Scientist: The target is an endonuclease from Bifidobacterium, possibly just one domain of it, and the binder is a nanobody, numbered sequentially along its chain.

Target sequence: MLDRNWRSRYGELDVVALSPERTVLFVEVKTRRGIRYGVPQEAVTARKQANLRRAGVQWLLAAEHRLSHNGIRFDVISIVVPAGGKPVVRHIREAF

Starting nanobody: EVQLVESGGGLVQAGGSLRLSCVASGIIIKNNVMAWYRQPPGNERDWVATIYKDLNEYADSVKGRFTVSRDNAKNTLYLQMNSLEPEDTATYYCWDNYRQIWGQGTLVTVSS

The predicted pose of the binder on its target:
Amino acid sequence: MLDRNWRSRYGELDVVALSPERTVLFVEVKTRRGIRYGVPQEAVTARKQANLRRAGVQWLLAAEHRLSHNGIRFDVISIVVPAGGKPVVRHIREAF
Amino acid sequence: EVQLVESGGGLVQAGGSLRLSCVASGIIIKNNVMAWYRQPPGNERDWVATIYKDLNEYADSVKGRFTVSRDNAKNTLYLQMNSLEPEDTATYYCWDNYRQIWGQGTLVTVSS
């Protein structure tokens, strides 16, 4: 993991990681607790997506984050913790 | 071998325009984070503009005057500079975030 909870003027990057293939991953983590079984978790809005892309670019421009890499990708990890049930985790690669 | 080669610099009167080009070889730039920086005489290298897909960002000092763009068929990055001022005088560099590569620069001189 390269970074977490990194703030920019466009918002916060939850997780920044580097894949084995050297892709820089910007991962949005969405958690909902107490959601009734079967209720869909809300998607990342278009406005949030644009802000996260801008924040990711700002992360890359910072001098302390200068590294050679093979590309960038924006993913979503969705975590639903139902009352009385096990967490359900989905990893949506290249979500936006 | 990855290379970035800037061109289009020169002497221009205040209020004039120039278009800088940065031709990339050995790397495809269409999905990369690319940027323009400039180094005024006797000063440090300052960020000017960034492009990533349809996202463009500009330093406050150049907003509304400069436009960054890309021609993917030519694998070339551009900087259109309008309403040039003497304080825009600098060596301009393109930069690829992917490989951390700088071009050699192209000198822009804006005379009053």

Where is the site?

Colleague: It spans a helical stretch with R53, R54, V57, Q58, L60 and L61, the loop from R66 to G71, strand residues I72 and F74, and nearby R9 and Y10. All the structures and binding outcomes here are computational estimates, and none has been measured.

Scientist: With the starting design as the reference, what comes of L to I at position 55, W to P at 95 and Y to M at 98?

Colleague: A large predicted loss. In the reference, L55 in CDR2 rests against the target's R53 and R54. In CDR3, W95 lies against target L61 and R66, and Y98 forms a backbone hydrogen bond with target H69. The candidate cannot be placed reliably. Proline removes a broad ring and a backbone hydrogen-bond donor, but any of the substitutions could be responsible.

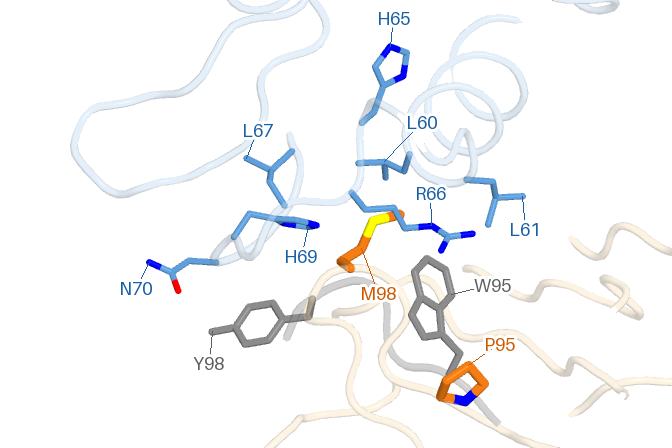
Y98M and W95P overlaid on the earlier pose near target L61, R66 and H69, with old side chains gray, new ones orange and target residues blue. The close-ups each come from a single predicted structure, whose polar contacts are dashed; the discussion ignores those that don't recur across predictions.

Scientist: And Y to R at position 98 alone?

Colleague: That gives a predicted gain and becomes the reference. Arginine keeps the backbone bond to the target's H69 and the contacts with H69 and N70, while losing G71. The aromatic ring appears dispensable, though the contacts don't explain the improvement.

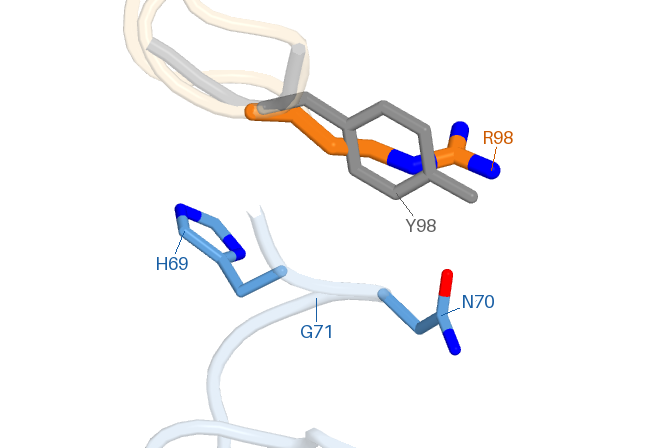
Y98R beside target H69, N70 and G71.

Scientist: What about Y to F at position 52, L to K at 55 and W to Y at 95?

Colleague: The predicted loss is large, and the binding mode becomes uncertain. The reference's Y52, in CDR2, covers the target's hydrophobic V57 and I72. The aromatic swaps look mild, but they remove a hydroxyl and shrink a ring, while lysine may bring positive charge up to target R53 and R54.

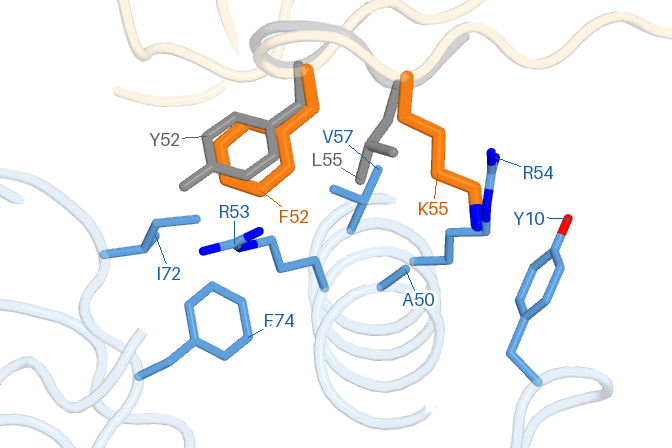
Y52F and L55K overlaid on the earlier pose near target R53, R54, V57 and I72.

Scientist: How does T to F at position 50 fare with L to I at 55 and Q to R at 100?

Colleague: It brings a large predicted loss. F50 in CDR2 adds target V57 to the L61 contact threonine had, and I55 keeps leucine's partners. In CDR3, R100 reaches target S68 but lacks glutamine's hydrogen bond to the L67 backbone. The binder's W95 also loses L61 and R66, and framework Y37 its bond to R66. That disruption may outweigh the added contacts.

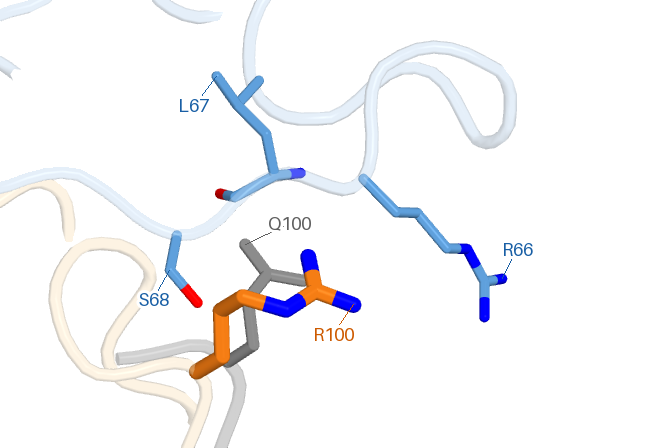
Q100R beside target R66, L67 and S68.

Scientist: Suppose we change N to D at position 56 and W to T at 95.

Colleague: Again a large predicted loss, with no dependable placement. The binder's N56 in CDR2 only grazes target R54, whereas threonine is much too small to cover L61 and R66 as tryptophan does. I suspect position 95, though the pair isn't separated.

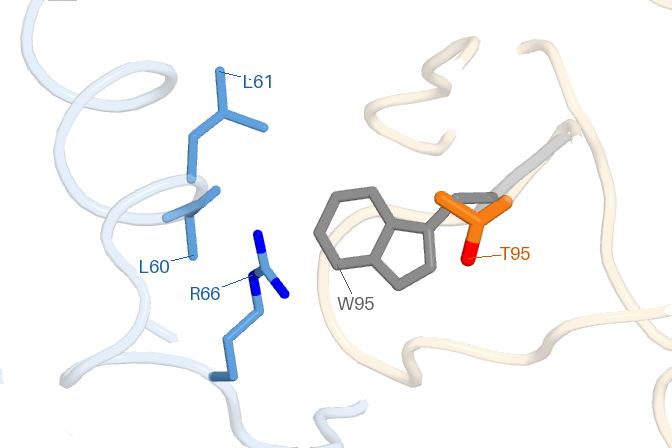
W95T overlaid on the earlier pose near target L60, L61 and R66.

Scientist: What happens with L to P at position 55 and Q to S at 100?

Colleague: The candidate shows a large predicted loss. P55 leaves the target's R53 and only brushes R54. The short S100 hardly reaches target R66 and L67, and the bond to the L67 backbone disappears. The binder's D54 gains a salt bridge to target R53, which apparently doesn't compensate.

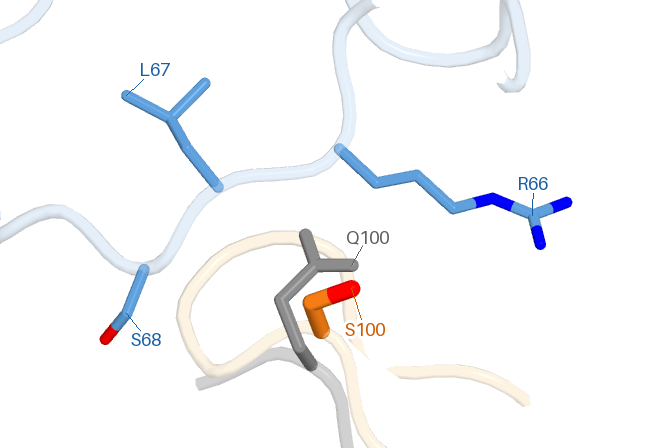
Q100S beside target R66, L67 and S68.

Scientist: Take Y to R at position 52, R to L at 98 and R to Y at 99.

Colleague: Together they produce a large predicted loss. No trustworthy complex emerges, so the new contacts are unknown. In the reference, R98 lies against target H69 and N70, and its CDR3 neighbour R99 just skims S68. Arginine at 52 could be costly, putting charge where a ring covered the target's V57 and I72.

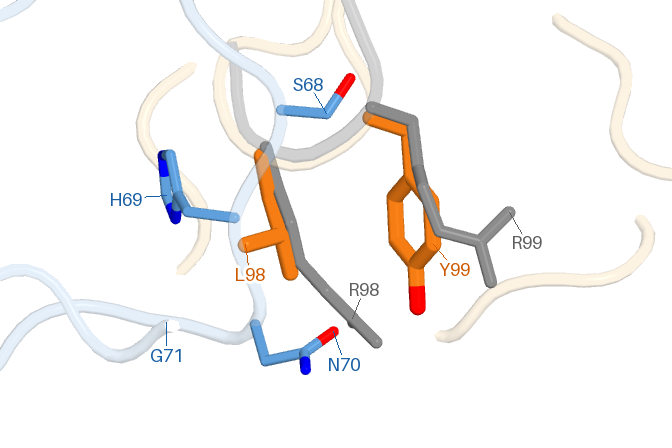
R98L and R99Y overlaid on the earlier pose near target S68, H69 and N70.

Scientist: And L to E at position 55, N to H at 97 and R to T at 99?

Colleague: Another large predicted loss, with the pose unresolved. The reference's N97 in CDR3 hydrogen-bonds to the target's L60 backbone and to H69, a geometry histidine may not match. Glutamate might seem suited to target R53 and R54, but arginines also have hydrocarbon stems, which may be what leucine uses.

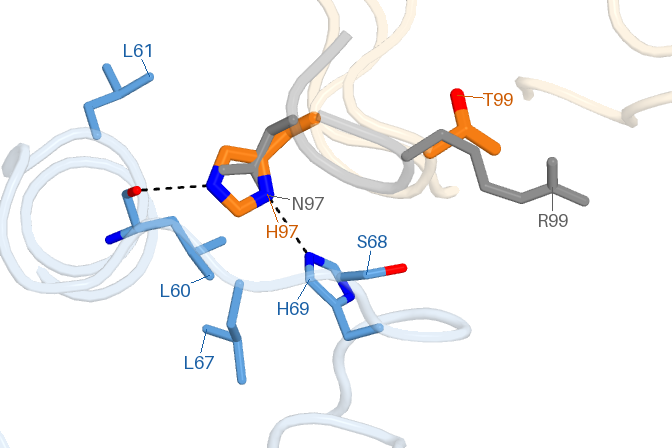
N97H and R99T with target L60, S68 and H69.

Scientist: What does Y to M at position 52 do alongside Q to D at 100?

Colleague: It leads to a large predicted loss. M52 keeps the target's V57 and picks up R53, but gives up I72. D100 still touches target R66 but loses L67 and its backbone bond. Elsewhere, binder T50 comes away from L61, and binder E57 no longer rests on Y10. Both ends of the interface seem to loosen.

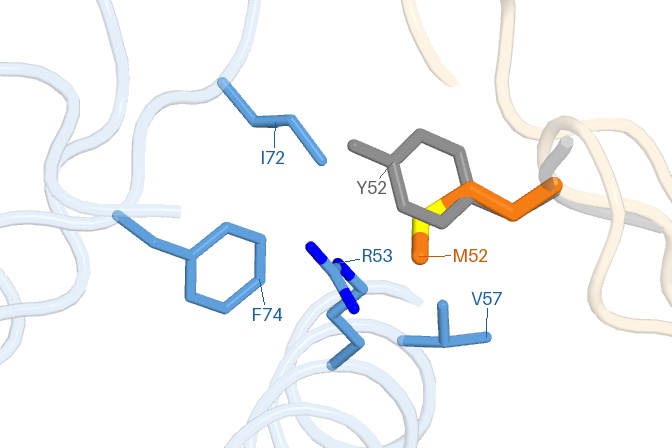
Y52M among target R53, V57, I72 and F74.

Scientist: Consider V to I at position 33, N to Y at 97 and R to K at 98.

Colleague: The result is a predicted loss, and the nanobody sits differently. Position 33 in CDR1 moves from the target's V57 to R53. Y97 trades asparagine's bonds with L60 and H69 for contacts with target I72, F74 and F96, including bonds to both phenylalanine backbones. K98 has no lasting partner. The new contacts apparently don't replace the hold on the H69 loop.

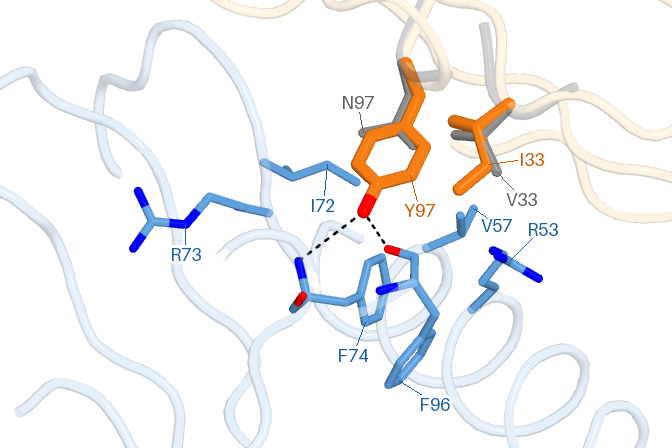
N97Y and V33I near target R53, I72, F74 and F96, with the old binder overlaid on the new pose.

Scientist: How about Y to W at position 52 and E to M at 57?

Colleague: This pair earns a predicted gain and becomes the reference. W52 keeps the target's V57 and I72 and adds R53 and F74. M57 in CDR2 gives up glutamate's salt bridges to target R9 and R54 and its hydrogen bond to Y10, and instead nestles against Y10, R54, V57 and Q58. Broader nonpolar coverage may be worth more than those charge pairs, though neither substitution can be credited alone.

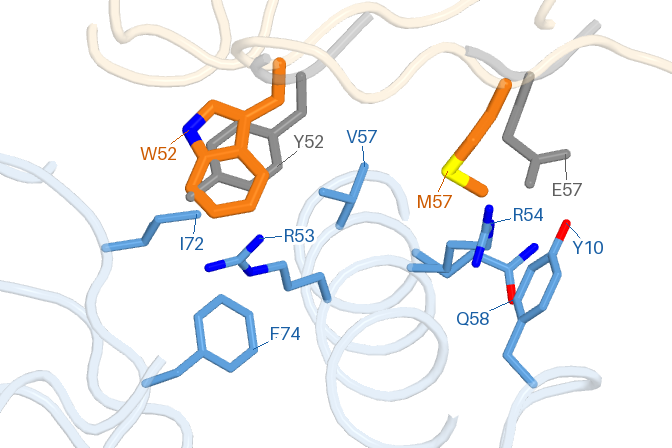
E57M and Y52W among target Y10, R53, R54, V57, Q58, I72 and F74.

Scientist: From there, what about T to Y at position 50 and R to N at 98?

Colleague: We see a large predicted loss. Y50 presses on the target's V57 and L61, which threonine now only grazes. N98 keeps the backbone pairing with target H69 but loses arginine's additional bond to that backbone and its N70 contact. A ring at 50 could crowd the interface, but this candidate cannot settle the cause.

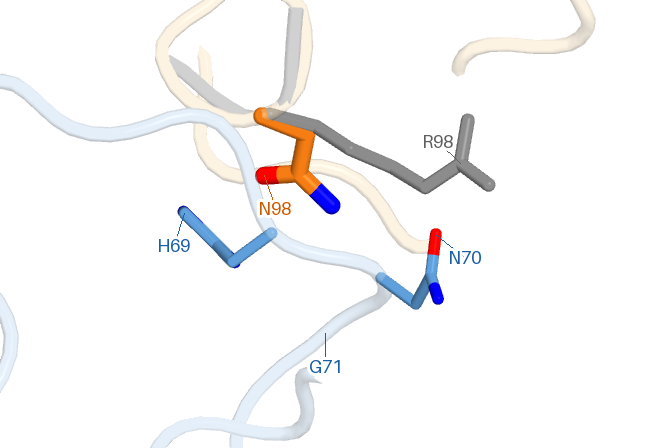
R98N beside target H69, N70 and G71.

Scientist: And A to L at position 35 with L to D at 55?

Colleague: The predicted loss is large, with no convincing docked arrangement. The binder's A35 in CDR1 lightly touches target L61 and may have little room to grow. Aspartate at 55 also replaces a nonpolar side chain that lies against target R54 and V57.

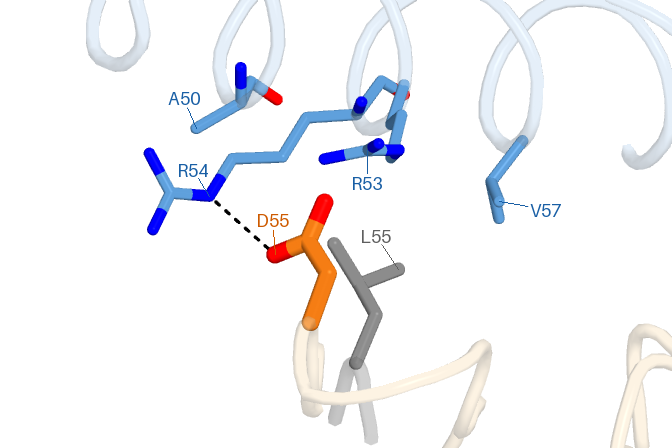
L55D with target A50, R53, R54 and V57.

Scientist: What follows from N to L at position 56, R to N at 98 and R to S at 99?

Colleague: A predicted gain, making this the reference. Position 56 has no stable target contact before or after, S99 skims target S68 as arginine did, and N98 keeps the backbone pairing with H69 while losing N70. Binder V33 and W52 lose target V57, and Y37 its bond to R66, so contacts don't explain the gain. Less positive charge facing an arginine-rich site might help. Since N98 is tolerated here, Y50 looks the likelier culprit in the earlier pair.

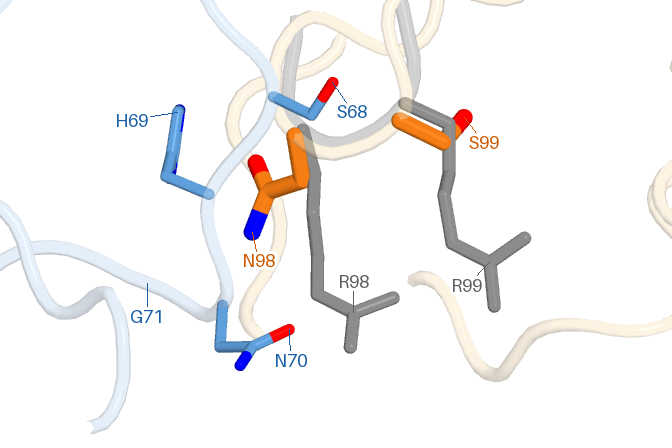
R98N and R99S beside target S68, H69 and N70.

Scientist: Does K to R at the binder's position 53 matter?

Colleague: The prediction is essentially unchanged, so the reference stays. Neither side chain at this CDR2 position engages the target consistently, and the charge is the same.

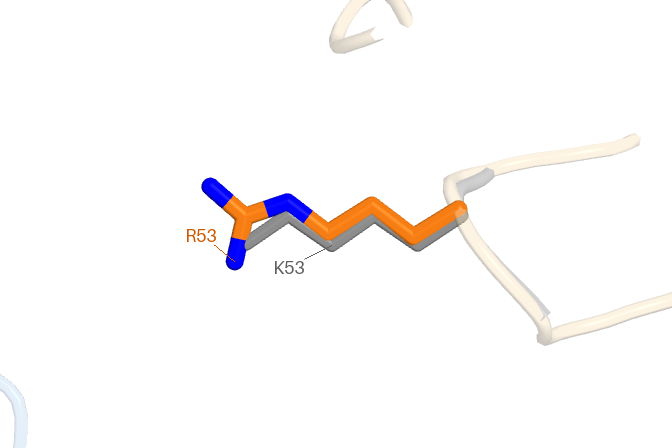
K53R, with no target residue close enough to be drawn.

Scientist: What about L to I at position 55 and N to R at 97?

Colleague: They give a large predicted loss. I55 retains the target's R53 but loses R54 and V57. R97 bonds to the backbones of target L60, H65 and L67, yet brings its positive charge close to R66. Meanwhile, binder N98 loses its backbone pairing with H69, and Q100 shifts its bond from L67 to R66. The longer side chain may be unsettling its neighbours.

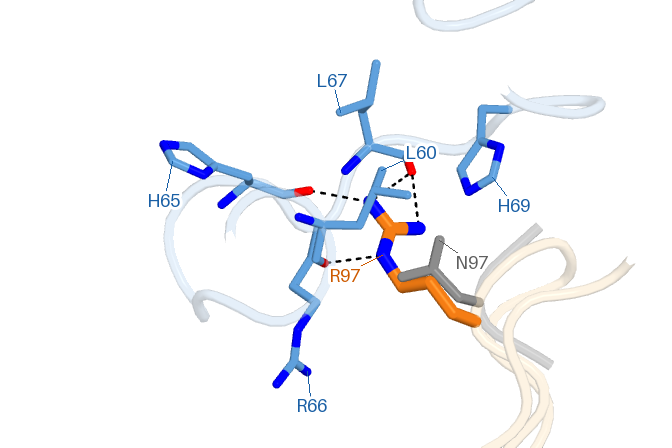
N97R among target L60, H65, R66, L67 and H69.

Scientist: Which design comes out best overall?

Colleague: The one carrying W52, L56, M57, N98 and S99. It shows a large predicted gain over the start, with a confidently modelled interface.

Final nanobody: EVQLVESGGGLVQAGGSLRLSCVASGIIIKNNVMAWYRQPPGNERDWVATIWKDLLMYADSVKGRFTVSRDNAKNTLYLQMNSLEPEDTATYYCWDNNSQIWGQGTLVTVSS

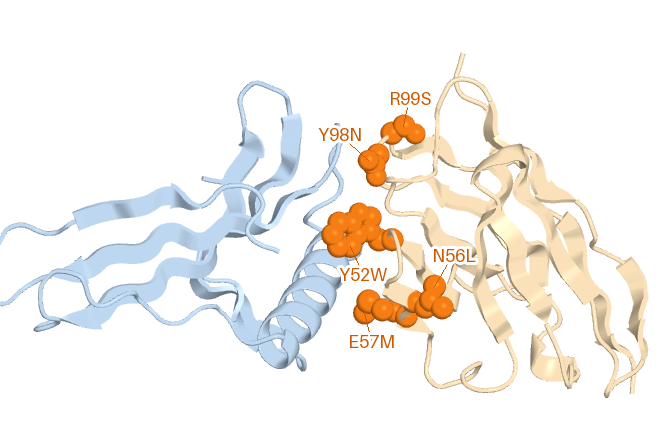
The whole final complex, with the target pale blue, the binder pale orange and side chains that differ from the start as orange spheres.

Scientist: So what does this target want from a binder?

Colleague: The predictions favor nonpolar coverage from CDR2: a large aromatic at 52 against the target's R53, I72 and F74, leucine at 55 against R53, R54 and V57, and methionine at 57 against Y10 and the helix. The binder's W47 and W95 cover target L61, with W95 also meeting R66.

Along the target's loop, they favor polar side chains of suitable reach, with N97 bonding to H69 and the L60 backbone, and Q100 to the L67 backbone. Position 98 accepts several side chains, and its backbone bond to H69 persists in each improved design.

They argue against bulky residues at binder positions 35 and 50, and against replacing L55, W95, N97 or Q100, although each of those changes comes only in combination. Even at this arginine-rich site, no candidate that adds an acidic residue gives a predicted gain.